The binder covered a patch of RecX, a regulatory protein from Pseudomonadota, where a helix near the N-terminus exposed leucines and alanines between flanking arginines. Beside this nonpolar strip lay two short loops, each with a glutamate and accessible backbone groups close at hand, and a further helix rich in charged residues.

Target sequence: MNDDLARRIRALALAALARREHSRGELKRKLSAQGFGDPAIDAVLGRLADEGLQDDDRFAEAYIHYRVNRGYGAVKIGAELRQRGVDKVLLATLFERLAIDWGERARVAWRKKFGHTMAADHRERAKQARFLEYRGFTGEQITRVVDMKYGQAP

The starting binder was a 124-residue nanobody: QVQLVESGGSLVQPGGSLRLSCAASGRTSSIVIIGWFRQAPGKEREFVAAIILETDYTNYADSAKGRFTLSRDNTKNTVYLQMNSLKPDDTAVYYCAAIAKGSGRGSRDPYQYWGQGTQVTVSS

The predicted pose of the binder on its target:
């Protein structure tokens, strides 16, 4: 490995990390776009991970909290993290560990958008369900918020 | 283990200049990056600039490029942020922060150490 090449890759990766947390996948895409080869990128990113300077677990947890606070559900957050290269097993472990009350998160998002207005007809129910689906909540979570059959009132 | 102290914040007129200092003490050999952030009232804290200590490579936010310059004095473990052509939009509390090896495990923020901040006010 060219030591000068590795130093260049490391400097650029650290420059990115100086601005915010990054996943390994994000950094690899940025470095590949600048023309560096995969073996050199992987070696440098592996060392950064060993040093604790890059960490997918830390990145993903921060991302989850950020998106939850903006009213998004696990389906959308999970897809976004997978797109950024976060491993499926890690993602499942994180959601379990963080123990986020997705039912309550869906209810909060619903209240903010619709002001506690229960759907009066099928058309309004569909509108409310589509909004929560766009926010990334599961069908089960959506049903519990918009469907009066379960007796759930805000 | 690492302590950071900012200084140099002041009231200045538009177009003016200030130099902020960030003095590091403690286990400074573990520090890899020193960065500057700022937070205006009612806004989220934002990145301004950072220096990678092993190479002196500097990185600037778009709002800072061409106006702000990072430098350092290794003998004093001090990083300087020279701010020129200041605008009212630069008014904020400025924080220095550090990323160190090994201390980020289990942490949600890449910067583990933060100073208390120094106020910069740009006003006529």
């Amino acid at each position: 490995m060219n030591d000068d090449l590795a130093r260049r890759i490391r400097a650029l990766a650290l420059a990115a990390l100086a601005r915010r947390e990054h996943s390994r996948g994000e950094l690899k895409r940025k470095l590949s776009a600048q023309g560096f080869g995969d073996p050199a990128i992987d070696a440098v990113l592996g060392r950064l991970a060993d040093e604790g300077l890059q960490d997918d677990d830390r990145f993903a947890e921060a991302y989850i909290h950020y998106r939850v606070n903006r009213g998004y559900g696990a389906v959308k957050i999970g897809a976004e993290l997978r797109q950024r290269g976060v491993d499926k097993v890690l993602l499942a472990t994180l959601f379990e560990r963080l123990a986020i009350d997705w039912g309550e998160r869906a209810r909060v998002a619903w209240r903010k958008k619709f002001g506690h207005t229960m759907a009066a007809d099928h058309r309004e129910r569909a509108k409310q369900a589509r909004f929560l689906e766009y926010r990334g909540f599961t069908g089960e979570q959506i049903t519990r918020v918009v469907d009066m059959k379960y007796g759930q009132a805000p | 283990q690492v302590q950071l102290v900012e200084s140099g914040g002041s009231l200045v007129q538009p177009g003016g200049s200030l130099r902020l200092s960030c003095a590091a003490s403690g286990r400074t050999s573990s520090i890899v990056i020193i960065g500057w952030f700022r937070q205006a009232p009612g806004k989220e804290r934002e990145f301004v600039a950072a220096i990678i200590l092993e190479t002196d490579y500097t990185n600037y936010a778009d709002s800072a490029k061409g106006r702000f310059t990072l430098s350092r004095d290794n003998t004093k473990n001090t990083v300087y942020l020279q701010m020129n052509s200041l605008k009212p939009d630069d008014t904020a509390v400025y924080y220095c922060a550090a990323i160190a090896k090994g201390s980020g495990r289990g942490s949600r923020d890449p910067y583990q150490y933060w100073g208390q901040g120094t106020q910069v006010t740009v006003s006529s």

Residues are numbered sequentially along each chain, not by an antibody scheme. Every structure and outcome here was a prediction, with no laboratory measurement behind it. Each step edited the running best and was compared with it.

Step 1, G102F + S107N, left predicted binding about the same, so the starting design remained the running best. In the binder's CDR3, Phe102 kept the glycine's backbone hydrogen bond to target Glu51 and added packing against that residue, to no evident benefit. Binder Asn107, like the serine before it, only grazed target Glu21 and Arg58.

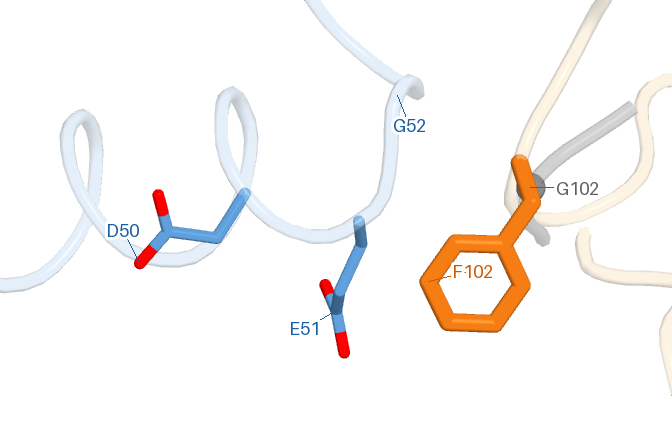
G102F near target Asp50, Glu51 and Gly52, with the old side chain in gray, the new one in orange and target residues in blue. Here and below, any dashes link polar atoms that lie close in one sampled model; some don't hold up in repeat predictions, and the text doesn't count them.

In step 2, K101P + S103G raised computed binding and gave a new running best. Binder Lys101 had formed a salt bridge with target Glu51, but had also sat near the like charge of target Arg10; proline did neither. Binder Gly103 lightly touched target Arg58, where serine had made no lasting contact. Between the two edits, Gly102 traded its hydrogen bond to target Glu51 for bonds to Gly52 and Arg58. A rigid proline and a flexible glycine may together have let CDR3 present its backbone better.

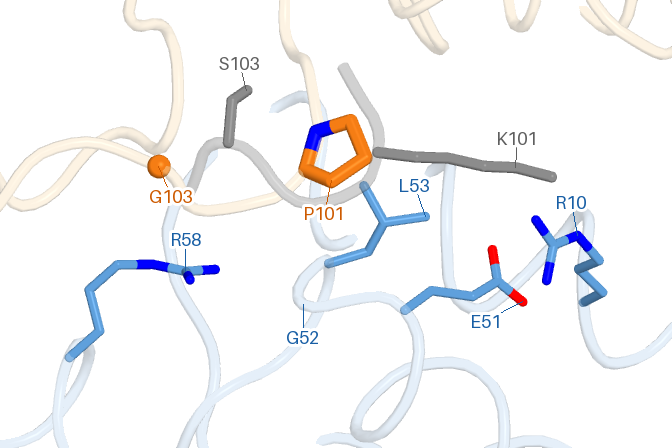
K101P + S103G beside target Arg10, Glu51, Gly52, Leu53 and Arg58.

Step 3 introduced G102D + R105D, and predicted binding was weaker, so the edits were dropped. Binder Arg105 had formed salt bridges with target Asp57 and Glu61, which an aspartate would tend to repel. The hydrogen bonds of binder Gly102 also vanished, neither aspartate found a steady partner, and the pose shifted.

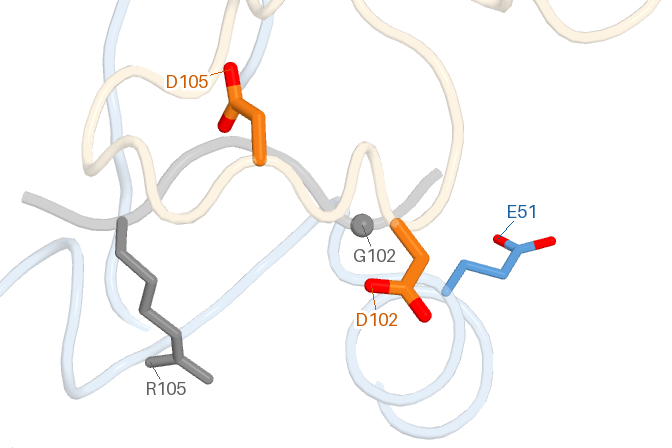
G102D + R105D near target Glu51, with the old binder laid onto the new pose.

G106M, in step 4, was expected to reduce affinity and was not kept. Binder Gly106 had just brushed target Ala62, whereas methionine made no stable contact, and binder Gly102 lost its bonds to target Gly52 and Arg58. This effect at a distance suggested that the glycine mattered for the shape of the loop.

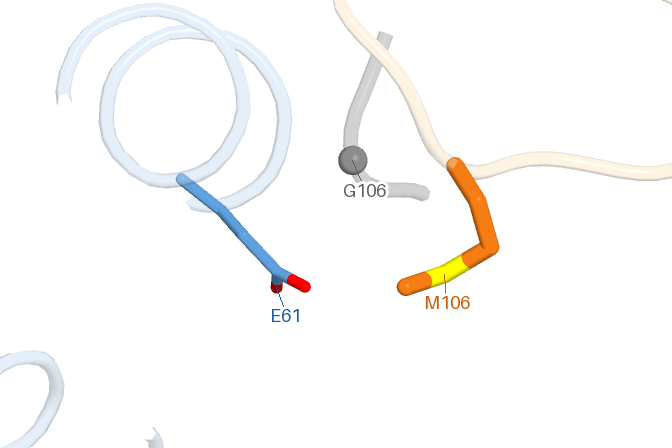
G106M near target Glu61, with the old binder superimposed on the new pose.

With S107V + P110L in step 5, computed binding was essentially unchanged, and the running best stood. Binder Pro110 had rested on target Arg20 and Glu21; leucine reached Leu17, Glu21, Leu53 and Arg58 of the target, while binder Val107 found no steady partner. The pose shifted, and binder Arg108 gained salt bridges to target Asp57 and Glu61, but binder Gly102 lost its hydrogen bonds. Gains and losses apparently canceled.

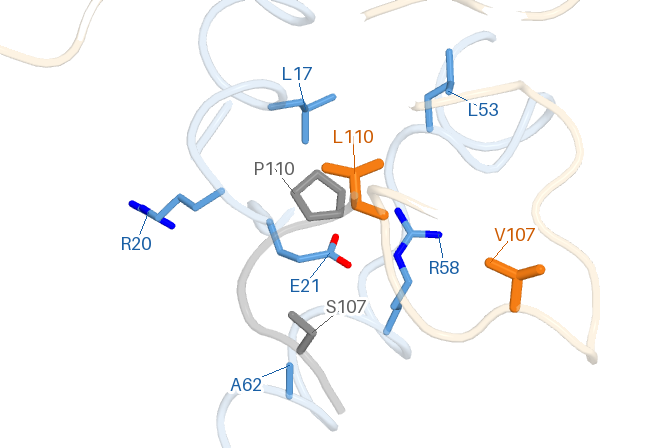
S107V + P110L among target Leu17, Arg20, Glu21, Leu53, Arg58 and Ala62.

Step 6, G103S + Y111F, made predicted binding far weaker and was discarded. Binder Phe111 still lay against target Ala18 but, lacking the tyrosine hydroxyl, no longer hydrogen-bonded to its backbone. The restored serine at binder position 103 made no steady contact, and neighboring Gly102 lost its bonds to target Gly52 and Arg58. Either edit could have contributed.

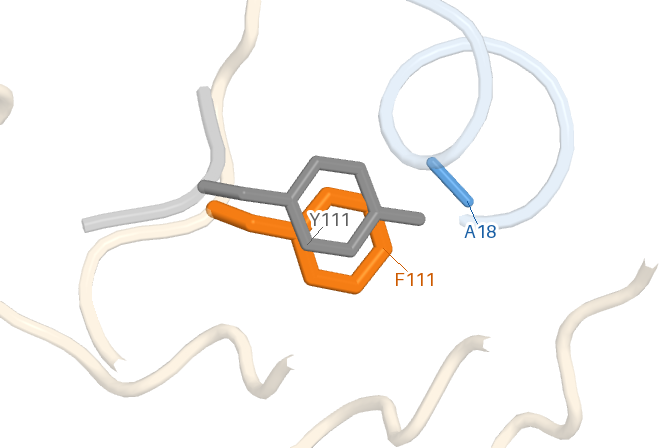
Y111F against target Ala18.

In step 7, G103A + R108H lowered computed binding and was set aside. Binder His108 preserved the backbone bond to target Glu21 but leaned on target Arg20 instead of Tyr66. Binder Ala103 made only faint contact, and the bonds from neighboring Gly102 disappeared again. Even a methyl group at position 103 may have disturbed the turn, although its effect was not isolated.

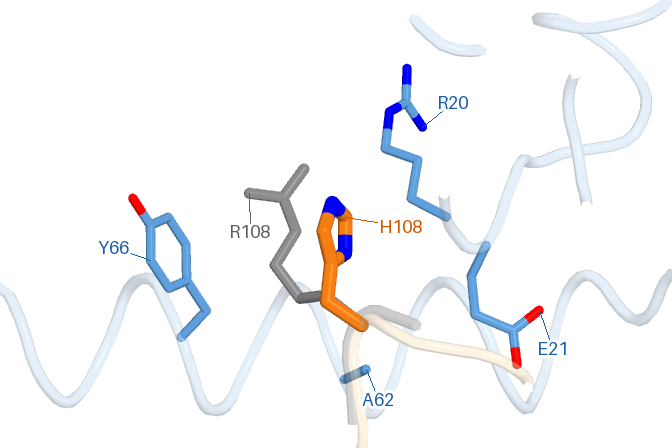
R108H with target Arg20, Glu21, Ala62 and Tyr66.

V32S + G103R, in step 8, was expected to reduce affinity greatly and was rejected. In CDR1, Val32 had nestled against target Leu14 and Leu53, while the smaller, polar serine reached only Leu53. Binder Arg103 found no partner, and neighboring Gly102 lost its bond to target Arg58. Poorer nonpolar packing and a bulky charge in the turn were both plausible causes.

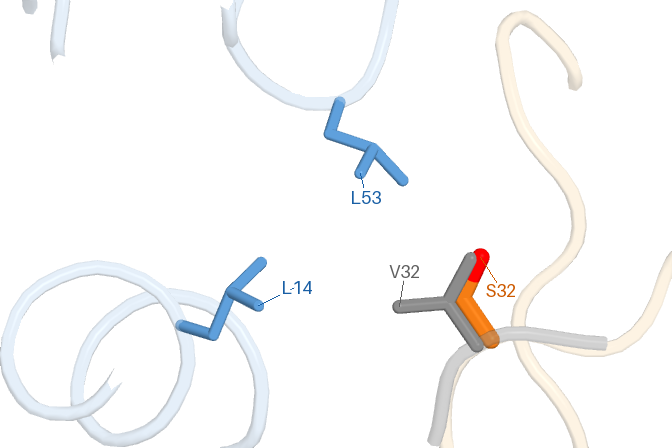
V32S next to target Leu14 and Leu53.

Step 9 brought I33V + A100V, which strengthened predicted binding and was carried forward. Binder Ile33 had pressed against target Leu14 and Ala18, whereas valine merely grazed Ala18; binder position 100 scarcely reached target Leu53 before or after. Elsewhere, binder Tyr57 gained packing on target Leu12, binder Pro110 gained it on target Leu17, and binder Gly102 switched from target Gly52 and Arg58 back to Glu51. The edited residues' own contacts did not explain the gain, which may have come from a subtle reseating on the helix.

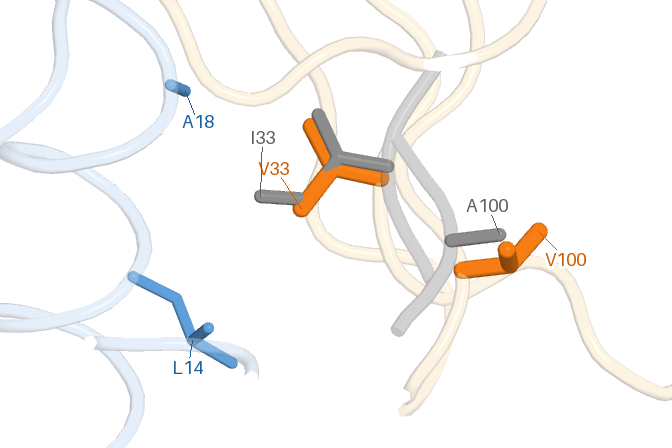
I33V + A100V with target Leu14 and Ala18.

After N59R + G106D in step 10, computed binding went down, and neither edit was kept. In CDR2, Asn59 had hydrogen-bonded to target Arg19 and the backbone of target Ala15. Arginine touched both residues but lost those bonds and put a positive charge beside Arg19, whose bond to the backbone of binder Tyr60 also broke. Binder Asp106 lost the glycine's slight contact with target Ala62 and may have added to the cost.

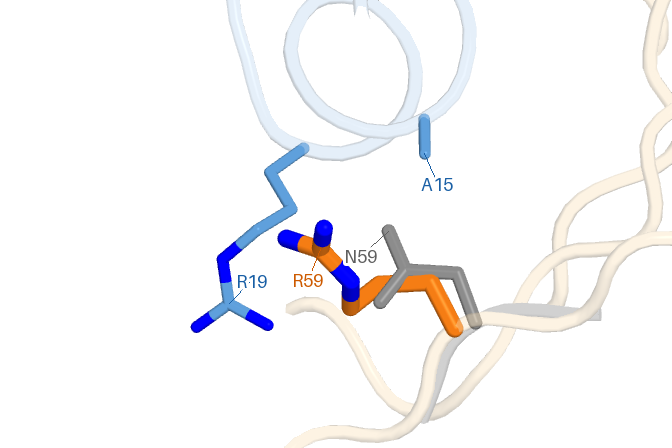
N59R beside target Ala15 and Arg19.

Step 11, R108D, was expected to hurt binding and was dropped. Binder Arg108 had lain against target Tyr66 and made a backbone hydrogen bond with target Glu21. Aspartate kept neither, and binder Pro110 came away from target Leu17 and Arg20. The long arginine side chain probably helped to seat this stretch of CDR3.

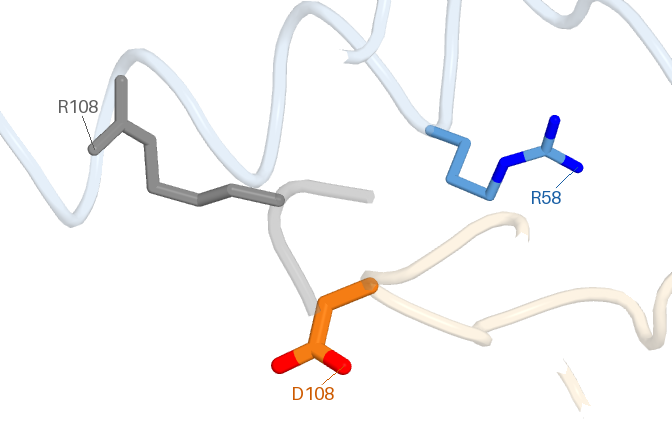
R108D near target Arg58, with the old binder overlaid on the new pose.

In step 12, G102F + Y111F weakened predicted binding, leaving the running best in place. Binder Phe102 retained the backbone bond to target Glu51 and packed against target Gly52, while binder Phe111 again lacked the bond to target Ala18. Because G102F had been tolerated in step 1, the missing hydroxyl was the likelier cause, though the loop had changed since then.

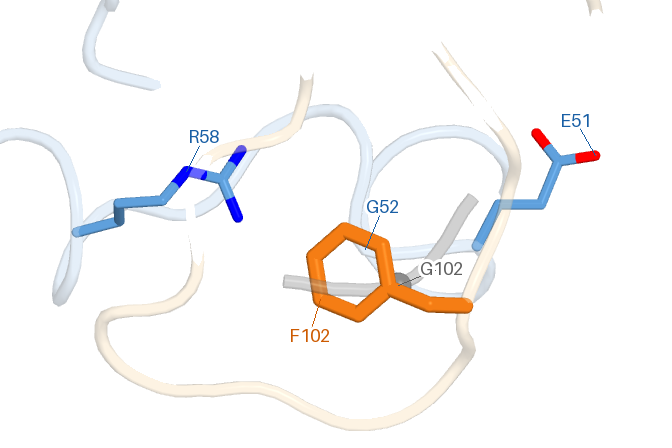
G102F with target Glu51, Gly52 and Arg58.

Q112R, in step 13, was expected to enhance affinity and joined the running best. Neither glutamine nor arginine at this CDR3 position touched the target steadily, but binder Gly103 gained a backbone hydrogen bond with target Gly52. Direct contacts thus offered no explanation; an indirect effect on the loop was possible.

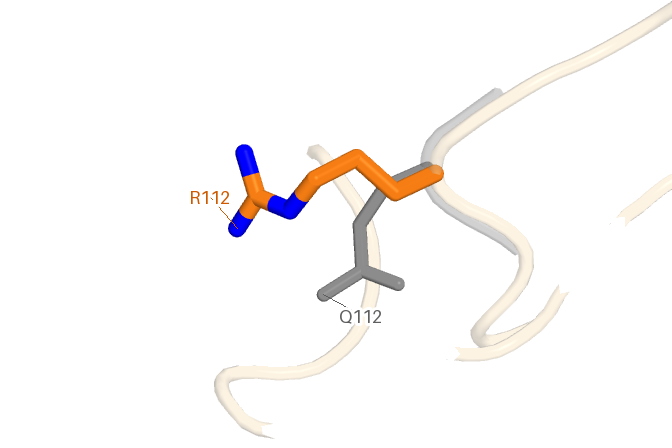
Q112R, with no target residue close enough to be drawn.

Step 14, G106S + D109N, sent computed binding down and was not retained. Binder Ser106 lost the glycine's glancing contacts with target Arg58 and Ala62, while binder Asn109, like the aspartate, only skimmed target Arg20 and Glu21. These contacts explained little, though a stiffer loop or the loss of a negative charge near Arg20 might have mattered.

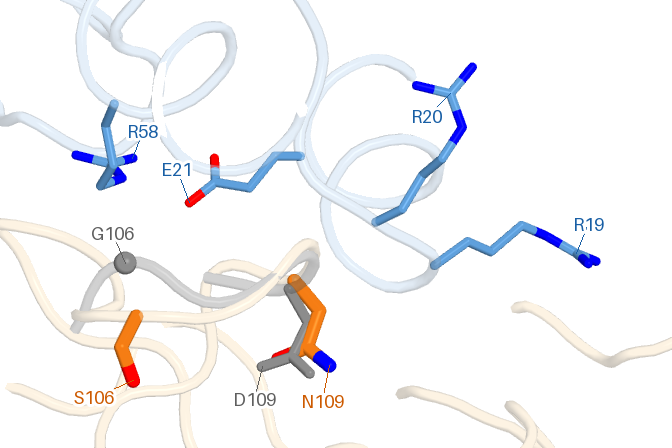
G106S + D109N near target Arg19, Arg20, Glu21 and Arg58.

With G102D + D109E in step 15, predicted binding was weaker, and the pair was dropped. Binder Asp102 kept the backbone bond to target Glu51 but lost that to Arg58, and brought its charge near the glutamate's. Binder position 109 exchanged faint contacts with target Arg20 and Glu21 for one with Arg58. Binder Glu54 gained a salt bridge to target Arg7, but binder Val32 lost its packing on target Leu14 and Leu53, probably a poor trade.

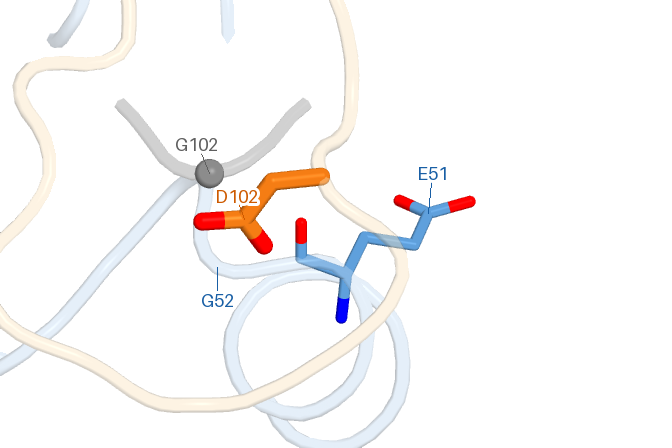
G102D beside target Glu51 and Gly52.

In step 16, I99A + G106N lowered computed binding sharply and was rejected. Binder Ile99 had lightly touched target Leu17, Ala18 and Leu53, and binder Gly106 had brushed target Arg58 and Ala62; neither replacement made steady contact. Such small losses hardly accounted for so large a drop, which hinted that one or both residues supported the fold of CDR3.

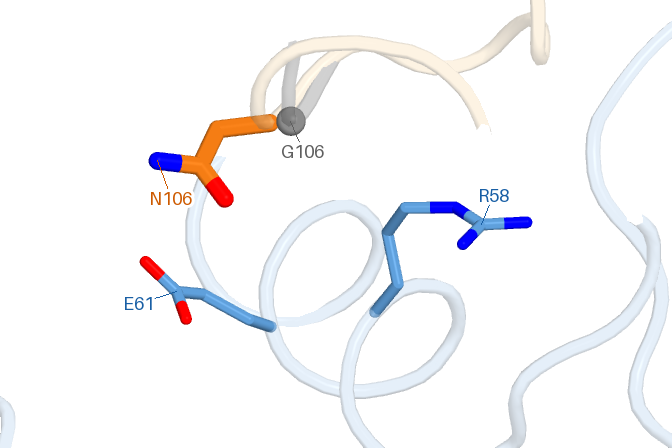
G106N near target Arg58 and Glu61.

The best design overall came from step 13 and carried I33V + A100V + K101P + S103G + Q112R. Its predicted binding was far stronger than that of the start, and its interface was modelled with confidence.

Final sequence: QVQLVESGGSLVQPGGSLRLSCAASGRTSSIVVIGWFRQAPGKEREFVAAIILETDYTNYADSAKGRFTLSRDNTKNTVYLQMNSLKPDDTAVYYCAAIVPGGGRGSRDPYRYWGQGTQVTVSS

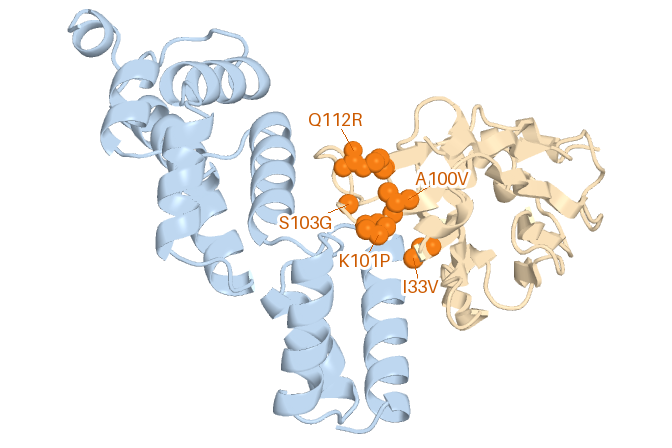
The final complex, with the target in pale blue, the binder in pale orange and side chains that differ from the start as orange spheres.

The predictions favored a binder that covered the target's nonpolar patch, around Leu14, Ala15, Ala18 and Leu53, with hydrophobic or aromatic side chains, here binder Val32, Phe47, Ile52, Tyr57 and Pro110. At the rim they favored matched partners: binder Glu54 and Glu44 for target Arg10 and Arg70, a neutral binder Asn59 for target Arg19, the hydroxyl of binder Tyr111 for target Ala18, and the long binder Arg108 for target Tyr66.

Around target Glu51, Gly52 and Arg58, the favored CDR3 bonded through its backbone, with Pro101, Gly102 and Gly103 forming the turn and Gly106 left intact. Binder Val33, Val100 and Arg112 came with predicted gains despite little direct contact. Although many edits were tested only in pairs, the predictions argued against side chains at binder positions 103 and 106, aspartate at 102, 105 or 108, a positive charge at 59, phenylalanine at 111, and smaller residues in place of Val32 or Ile99.